# Designing a minibinder for an XRE-family transcriptional regulator

The target is a transcriptional regulator with an XRE-family HTH domain, from Actinomycetes.

Target sequence: MDPDACARLRAARVAAKLSLREVSRRVGISASMLSQIENGRAQPSVATLYALVSTLSLSLDELLSGTPSRGNRPVNPVVTADDRATLVMDTGVTWERLTPGPDPMVDALLVTYPPGSSSSSGGGSMSHAGREYGFLLSGRLTVHLGFDTFVIEAGSSVSFDSAIPHAYVNEGTEPARGLWHVVGRSVSPSLDAQSAPAFPGWISSESDDRPERSG

Starting minibinder sequence: MSEERRRKVYYLTIRIEGGDVIVEARPGEEAKPYEELEELLEKLAELLRKIAKKSVEGARETALAYGAYFRELLKVKVTVLEGPNELAIFFEVQ

Every structure and every statement about binding here comes from computational prediction, not from measurement.

## Binder helix 3 and strand 3

Round 1 makes the mutation G58R, and the variant ranks far worse than the starting design. Binder G58, in helix 3, lies just within reach of target G122 and G124. With arginine there, no reliable pose is predicted. Glycine probably lets the helix approach this target loop more closely than a long, charged side chain allows.

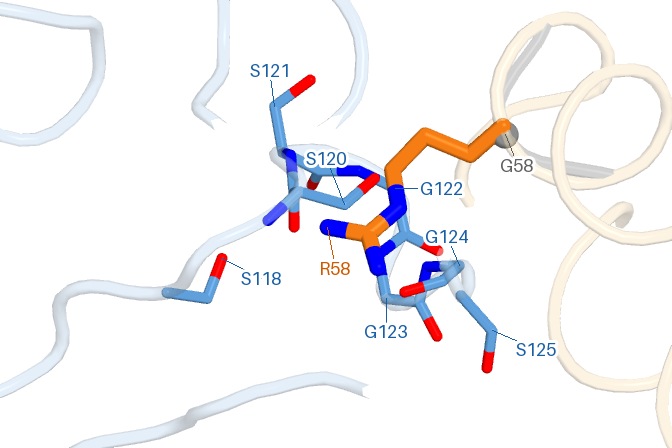
G58R laid onto the earlier pose near target S120 to S125, with the old side chain gray, the new one orange and target residues blue. Dashes in these pictures mark polar contacts in a single prediction; a bond that most other predictions lack is treated as absent in the text.

Round 2 tries R71S in helix 3 and scores level with the starting design, which remains the running best. R71 rests against target L191, whereas serine finds no lasting partner. The binder shifts, and its A68 and V78 also leave L191, so that contact appears dispensable.

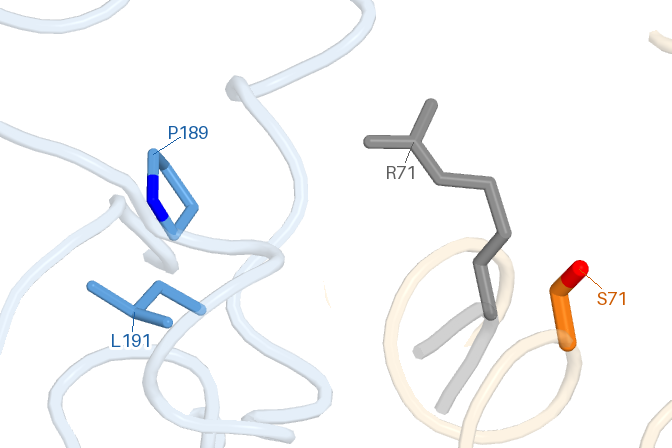
R71S with target P189 and L191.

Round 3 combines E57F and Y66F, both in helix 3, and ranks about the same. F57 lies against target I29, which the glutamate only grazed. F66 keeps the ring's contacts with target F147 and P165 but lacks the hydroxyl that hydrogen-bonded to the G146 backbone. The ring may matter more than that bond, although a gain at 57 could mask a loss at 66. Neither mutation is kept.

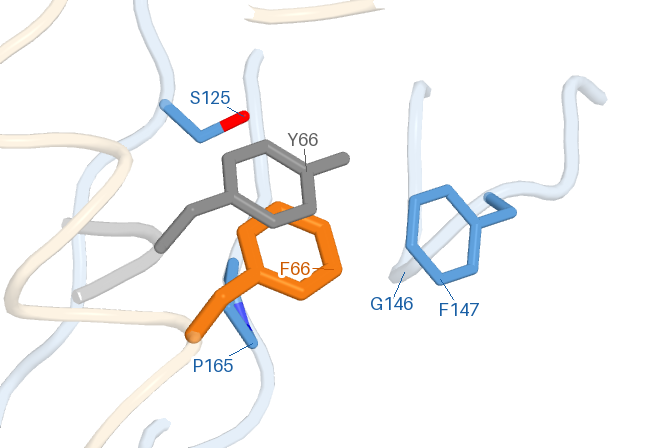
Y66F with target S125, G146, F147 and P165.

Round 4 pairs R60Y in helix 3 with L81E in strand 3, and the result is expected to be a stronger binder. R60 only brushed target G28, and L81 only brushed A196 and W202. Neither replacement contacts the target consistently, and binder A68 and V78 leave L191 as the pose shifts. The contacts do not explain the gain, and neither mutation can be credited alone. Both enter the running best.

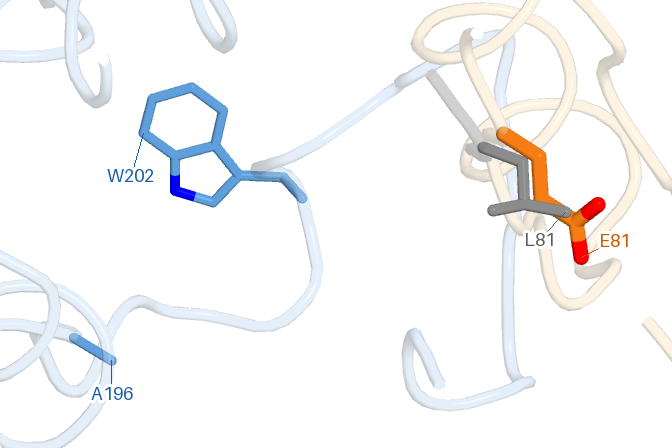
L81E with target A196 and W202.

## The patch around target F147

In round 5, F70W makes the modelled interaction stronger. In the running best, F70 of helix 3 has only marginal contact with target F147, while tryptophan settles against it. The larger indole ring probably spans the gap and buries more hydrophobic surface. W70 is carried forward.

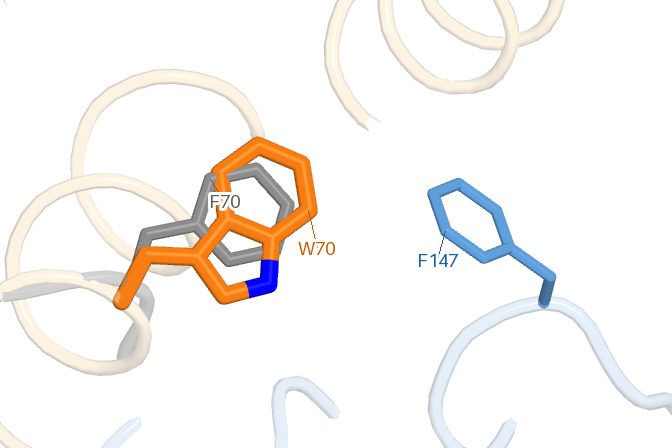
F70W with target F147, the old binder laid onto the new pose.

Round 6 introduces Y66R, which is far inferior by the score. Binder Y66 covers target G146, F147 and P165 and hydrogen-bonds to the G146 backbone, but the arginine variant has no dependable pose. Since phenylalanine was tolerated here alongside E57F, this largely nonpolar patch seems to need a ring rather than a flexible, charged chain.

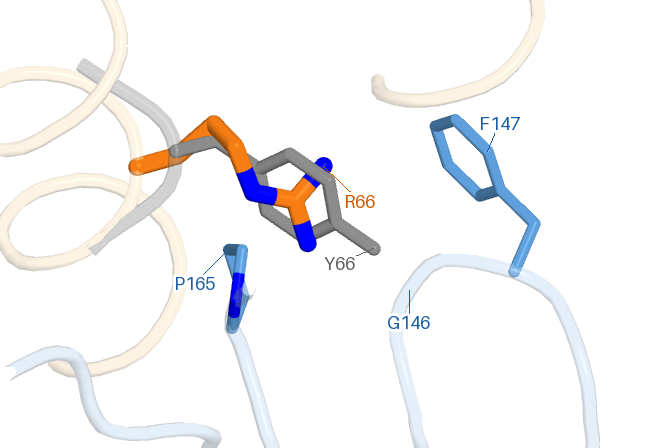
Y66R laid onto the earlier pose, with target G146, F147 and P165.

## The target's serine- and glycine-rich loop

Round 7 tests K54R in helix 2, and the ranking hardly moves. Both long, positive side chains merely skim target G122. A shift in pose removes the hydrogen bond between binder E61 and target S120 without evident cost. K54 stays.

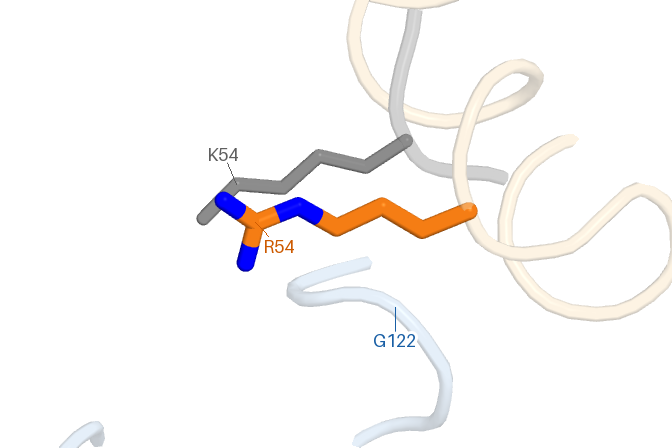
K54R with target G122.

With E61N in round 8, the variant again scores on a par with the running best. The helix 3 glutamate's hydrogen bond to target S120 gives way to faint contacts with V27, G28, T48 and S125. Elsewhere, binder I51 gains contact with target G124, while binder S55 loses G122. The short amide may be unable to reach a new hydrogen-bonding partner, and it is not kept.

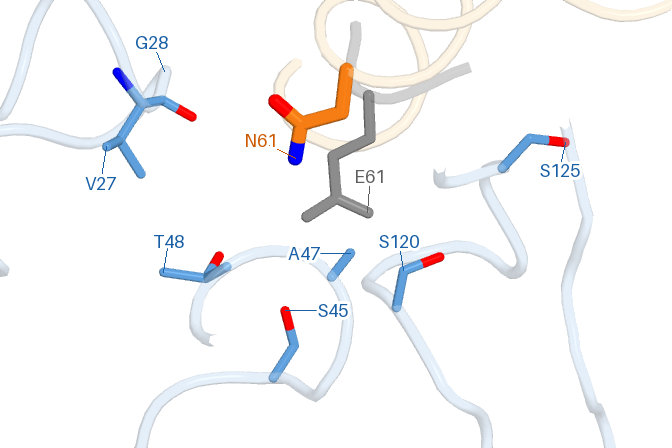
E61N with nearby target residues, including V27, G28, T48, S120 and S125.

## Strand 3 and helices 2 and 3

Round 9 places V78T and V80P in strand 3, leaving the modelled interaction about as strong as before. Position 78 has no regular target contact with either residue, and proline gives up the contact of V80 with target F199. Binder I51 and K54 meet target G124 and G122 as S55 leaves G122. This strand seems to contribute little directly, and both valines stay.

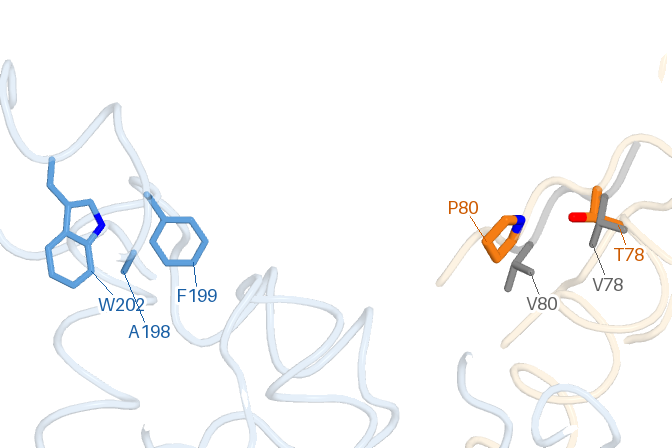
V80P and V78T with target A198, F199 and W202.

Round 10 brings Y69V and R71M together in helix 3 and scores far below the running best. Y69 spreads across target A163, I164 and P165, whereas valine reaches only P165. R71 by now just grazes target P197, and methionine holds no contact. Binder I51 and K54 gain contacts with the glycine-rich loop, but S55 loses G122, E61 loses S120 and A65 loses P165. Because R71S was neutral earlier, the missing tyrosine ring is the likelier cause, though this pair cannot prove it.

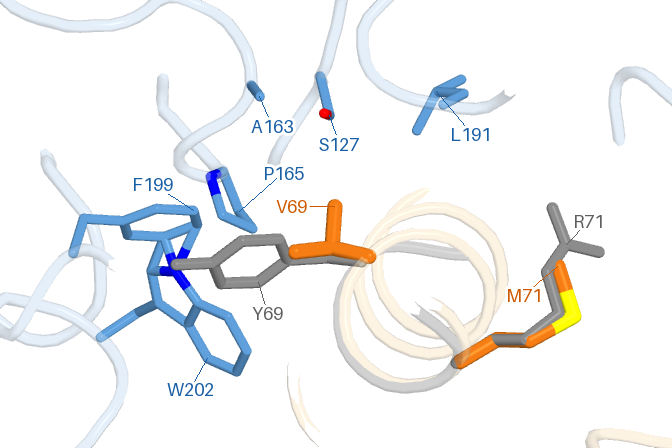
Y69V and R71M with target residues including A163, P165 and F199, the old binder laid onto the new pose.

Round 11 tries L40K in helix 2, with essentially no change in rank. Leucine and lysine both sit at the fringe of target F147, so this position may be exposed enough to accept a charge. L40 is retained.

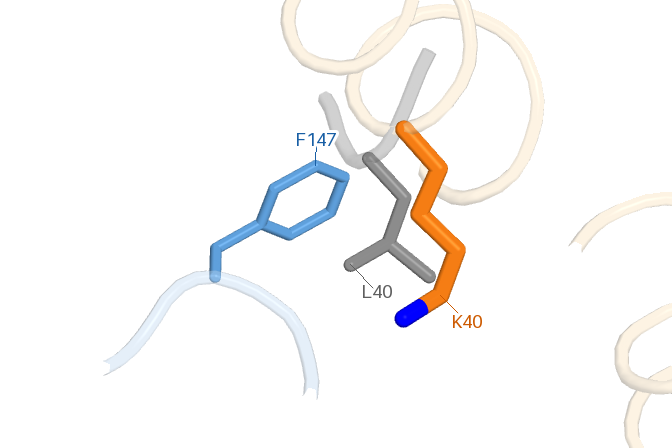
L40K with target F147.

Round 12 makes A65N in helix 3, and the variant is expected to be a much weaker binder. The alanine methyl fits against target M126 and P165. Asparagine keeps M126, adds S127 and hydrogen-bonds to the S125 backbone, but loses P165. The pose shifts, bringing binder L40 onto target F147. A larger polar group probably disturbs a snug nonpolar fit, and the new hydrogen bond does not make up for it.

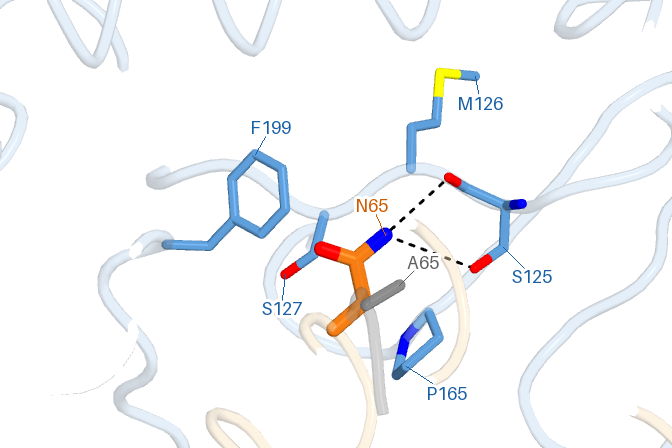
A65N with target S125, M126, S127, P165 and F199.

## Helix 3 near target V27 and G28

Round 13 introduces E61Q, which ranks far better. In place of glutamate's bond to target S120, glutamine hydrogen-bonds to T48 and to the V27 backbone, and lies against G28. In the adjusted pose, binder S55 trades its contact with target G122 for a hydrogen bond to S121, while binder I51 and K54 meet G124 and G122.

The series at position 61 suggests why. Glutamate has the length, but its carboxylate cannot donate a hydrogen bond. Asparagine has an amide that can both donate and accept, but it is one methylene shorter. Glutamine offers both reach and amide chemistry, and it joins the running best.

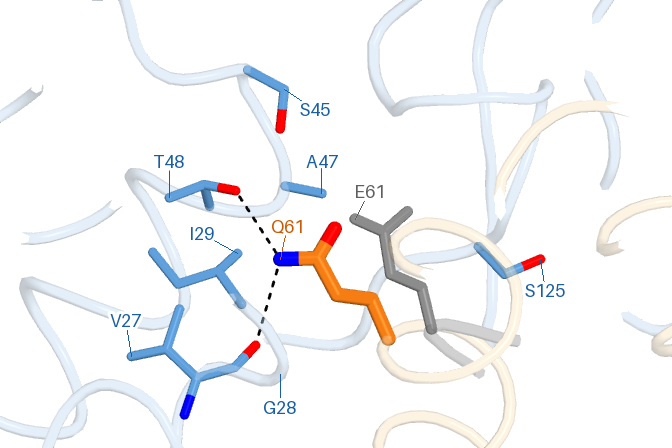
E61Q with target residues including V27, G28, I29 and T48.

In round 14, Y60V makes the modelled interaction weaker. Binder Y60 only brushes target G28, whereas valine engages F199 and I203 near the target's C-terminus. Binder I16 and V56 also pick up target W202 and I203. Meanwhile, S55 moves from target S121 back to G122, losing its hydrogen bond, and I51 leaves G124. The new hydrophobic contacts apparently come at the expense of a better fit to the loop. Y60 stays.

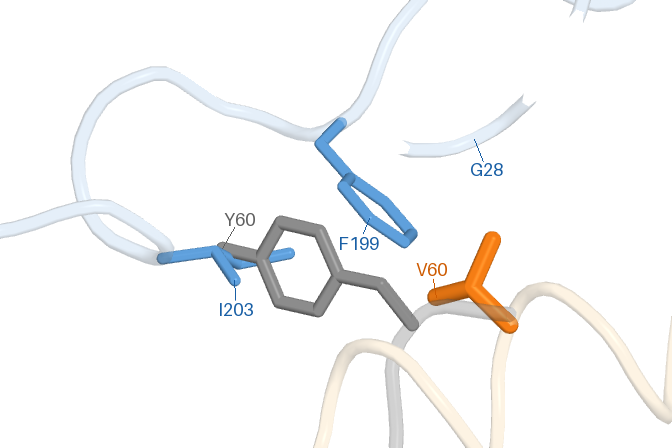
Y60V with target G28, F199 and I203.

Round 15 tests L64W, which is inferior by the score. Binder L64 loosely borders target R25 through G28. Tryptophan instead rests on target P197 and F199, and binder Q61 loses its contact with G28. The bulky ring may unsettle the arrangement around Q61, so the leucine remains.

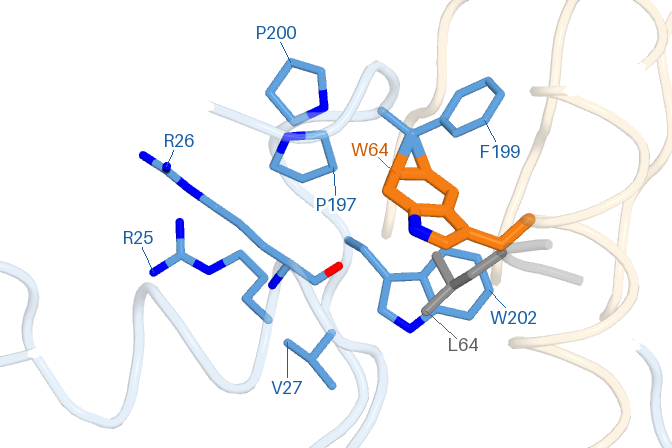
L64W with target residues including R25, R26, V27, P197 and F199.

## Helix 2 beside target F147

Round 16 makes L44Y and scores far below the running best. Tyrosine has no more contact with target F147 than the slight touch leucine had. As the binder shifts, its A65 loses target P165 and its Y66 no longer rests on G146. The larger ring may disturb how helix 2 supports helix 3, and it is not kept.

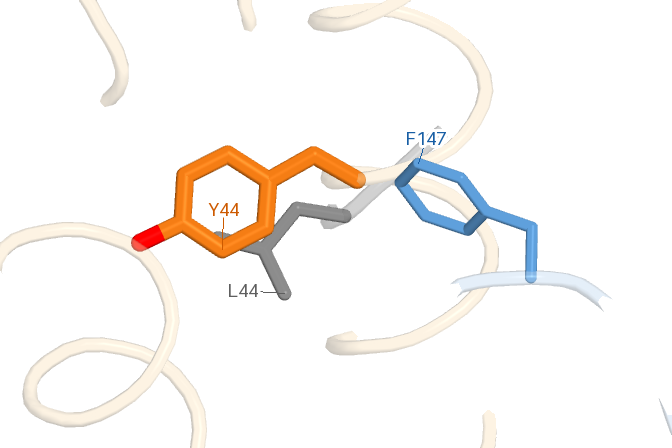
L44Y with target F147.

Round 17 tries L40I, and the variant ranks far worse. Isoleucine sits against target F147, which leucine only grazed, so the contacts do not account for the drop. One possibility is that its β-branched side chain suits helix 2 less well than leucine or the tolerated lysine. L40 stays.

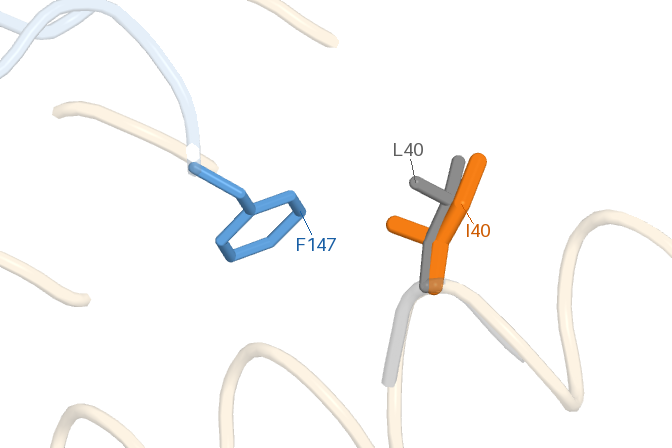
L40I with target F147, the old binder laid onto the new pose.

## The resulting interface

The best design overall is the one from round 13, carrying R60Y, E61Q, F70W and L81E. It ranks far better than the starting design, and its interface is predicted with confidence.

Final sequence: MSEERRRKVYYLTIRIEGGDVIVEARPGEEAKPYEELEELLEKLAELLRKIAKKSVEGAYQTALAYGAYWRELLKVKVTVEEGPNELAIFFEVQ

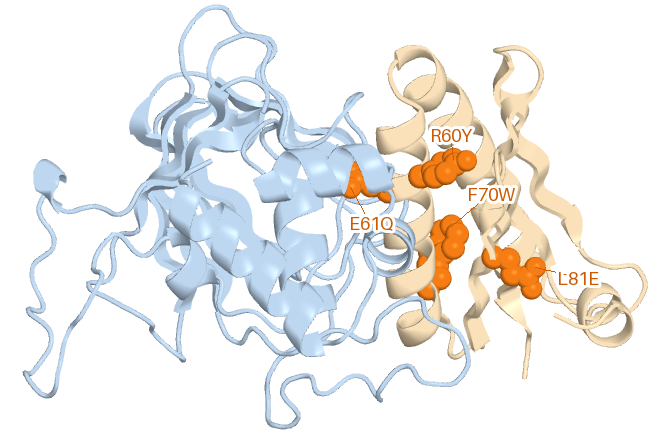
The final complex, with the target pale blue, the binder pale orange and the side chains that differ from the start as orange spheres.

The predictions favor a binder whose helix 3 carries most of the interface. On the hydrophobic side, they favor an aromatic ring at 66 over target G146, F147 and P165, tryptophan at 70 against F147, and probably tyrosine at 69 across A163 to P165. Binder K43 and L47 also rest on F147 from helix 2. Small residues suit the close approaches: glycine at 58 and alanine at 65.

On the polar side, the predictions favor glutamine at 61, bridging target T48 and the V27 backbone. Binder T62 and S55 add hydrogen bonds to the target's S125 backbone and S121, with binder I51 and K54 lying along the same loop. Y60 and E81 are favored as a pair, for reasons the contacts leave open.

The predictions disfavor arginine at 58 or 66, asparagine at 65, valine at 60, bulky rings at 44 or 64, and isoleucine at 40. Contacts with the target from L191 to I203 appear dispensable, and the variants at 60 and 64 that add them rank worse. An extra contact seems worth having only if the fit around target F147, P165, V27 and the glycine-rich loop survives.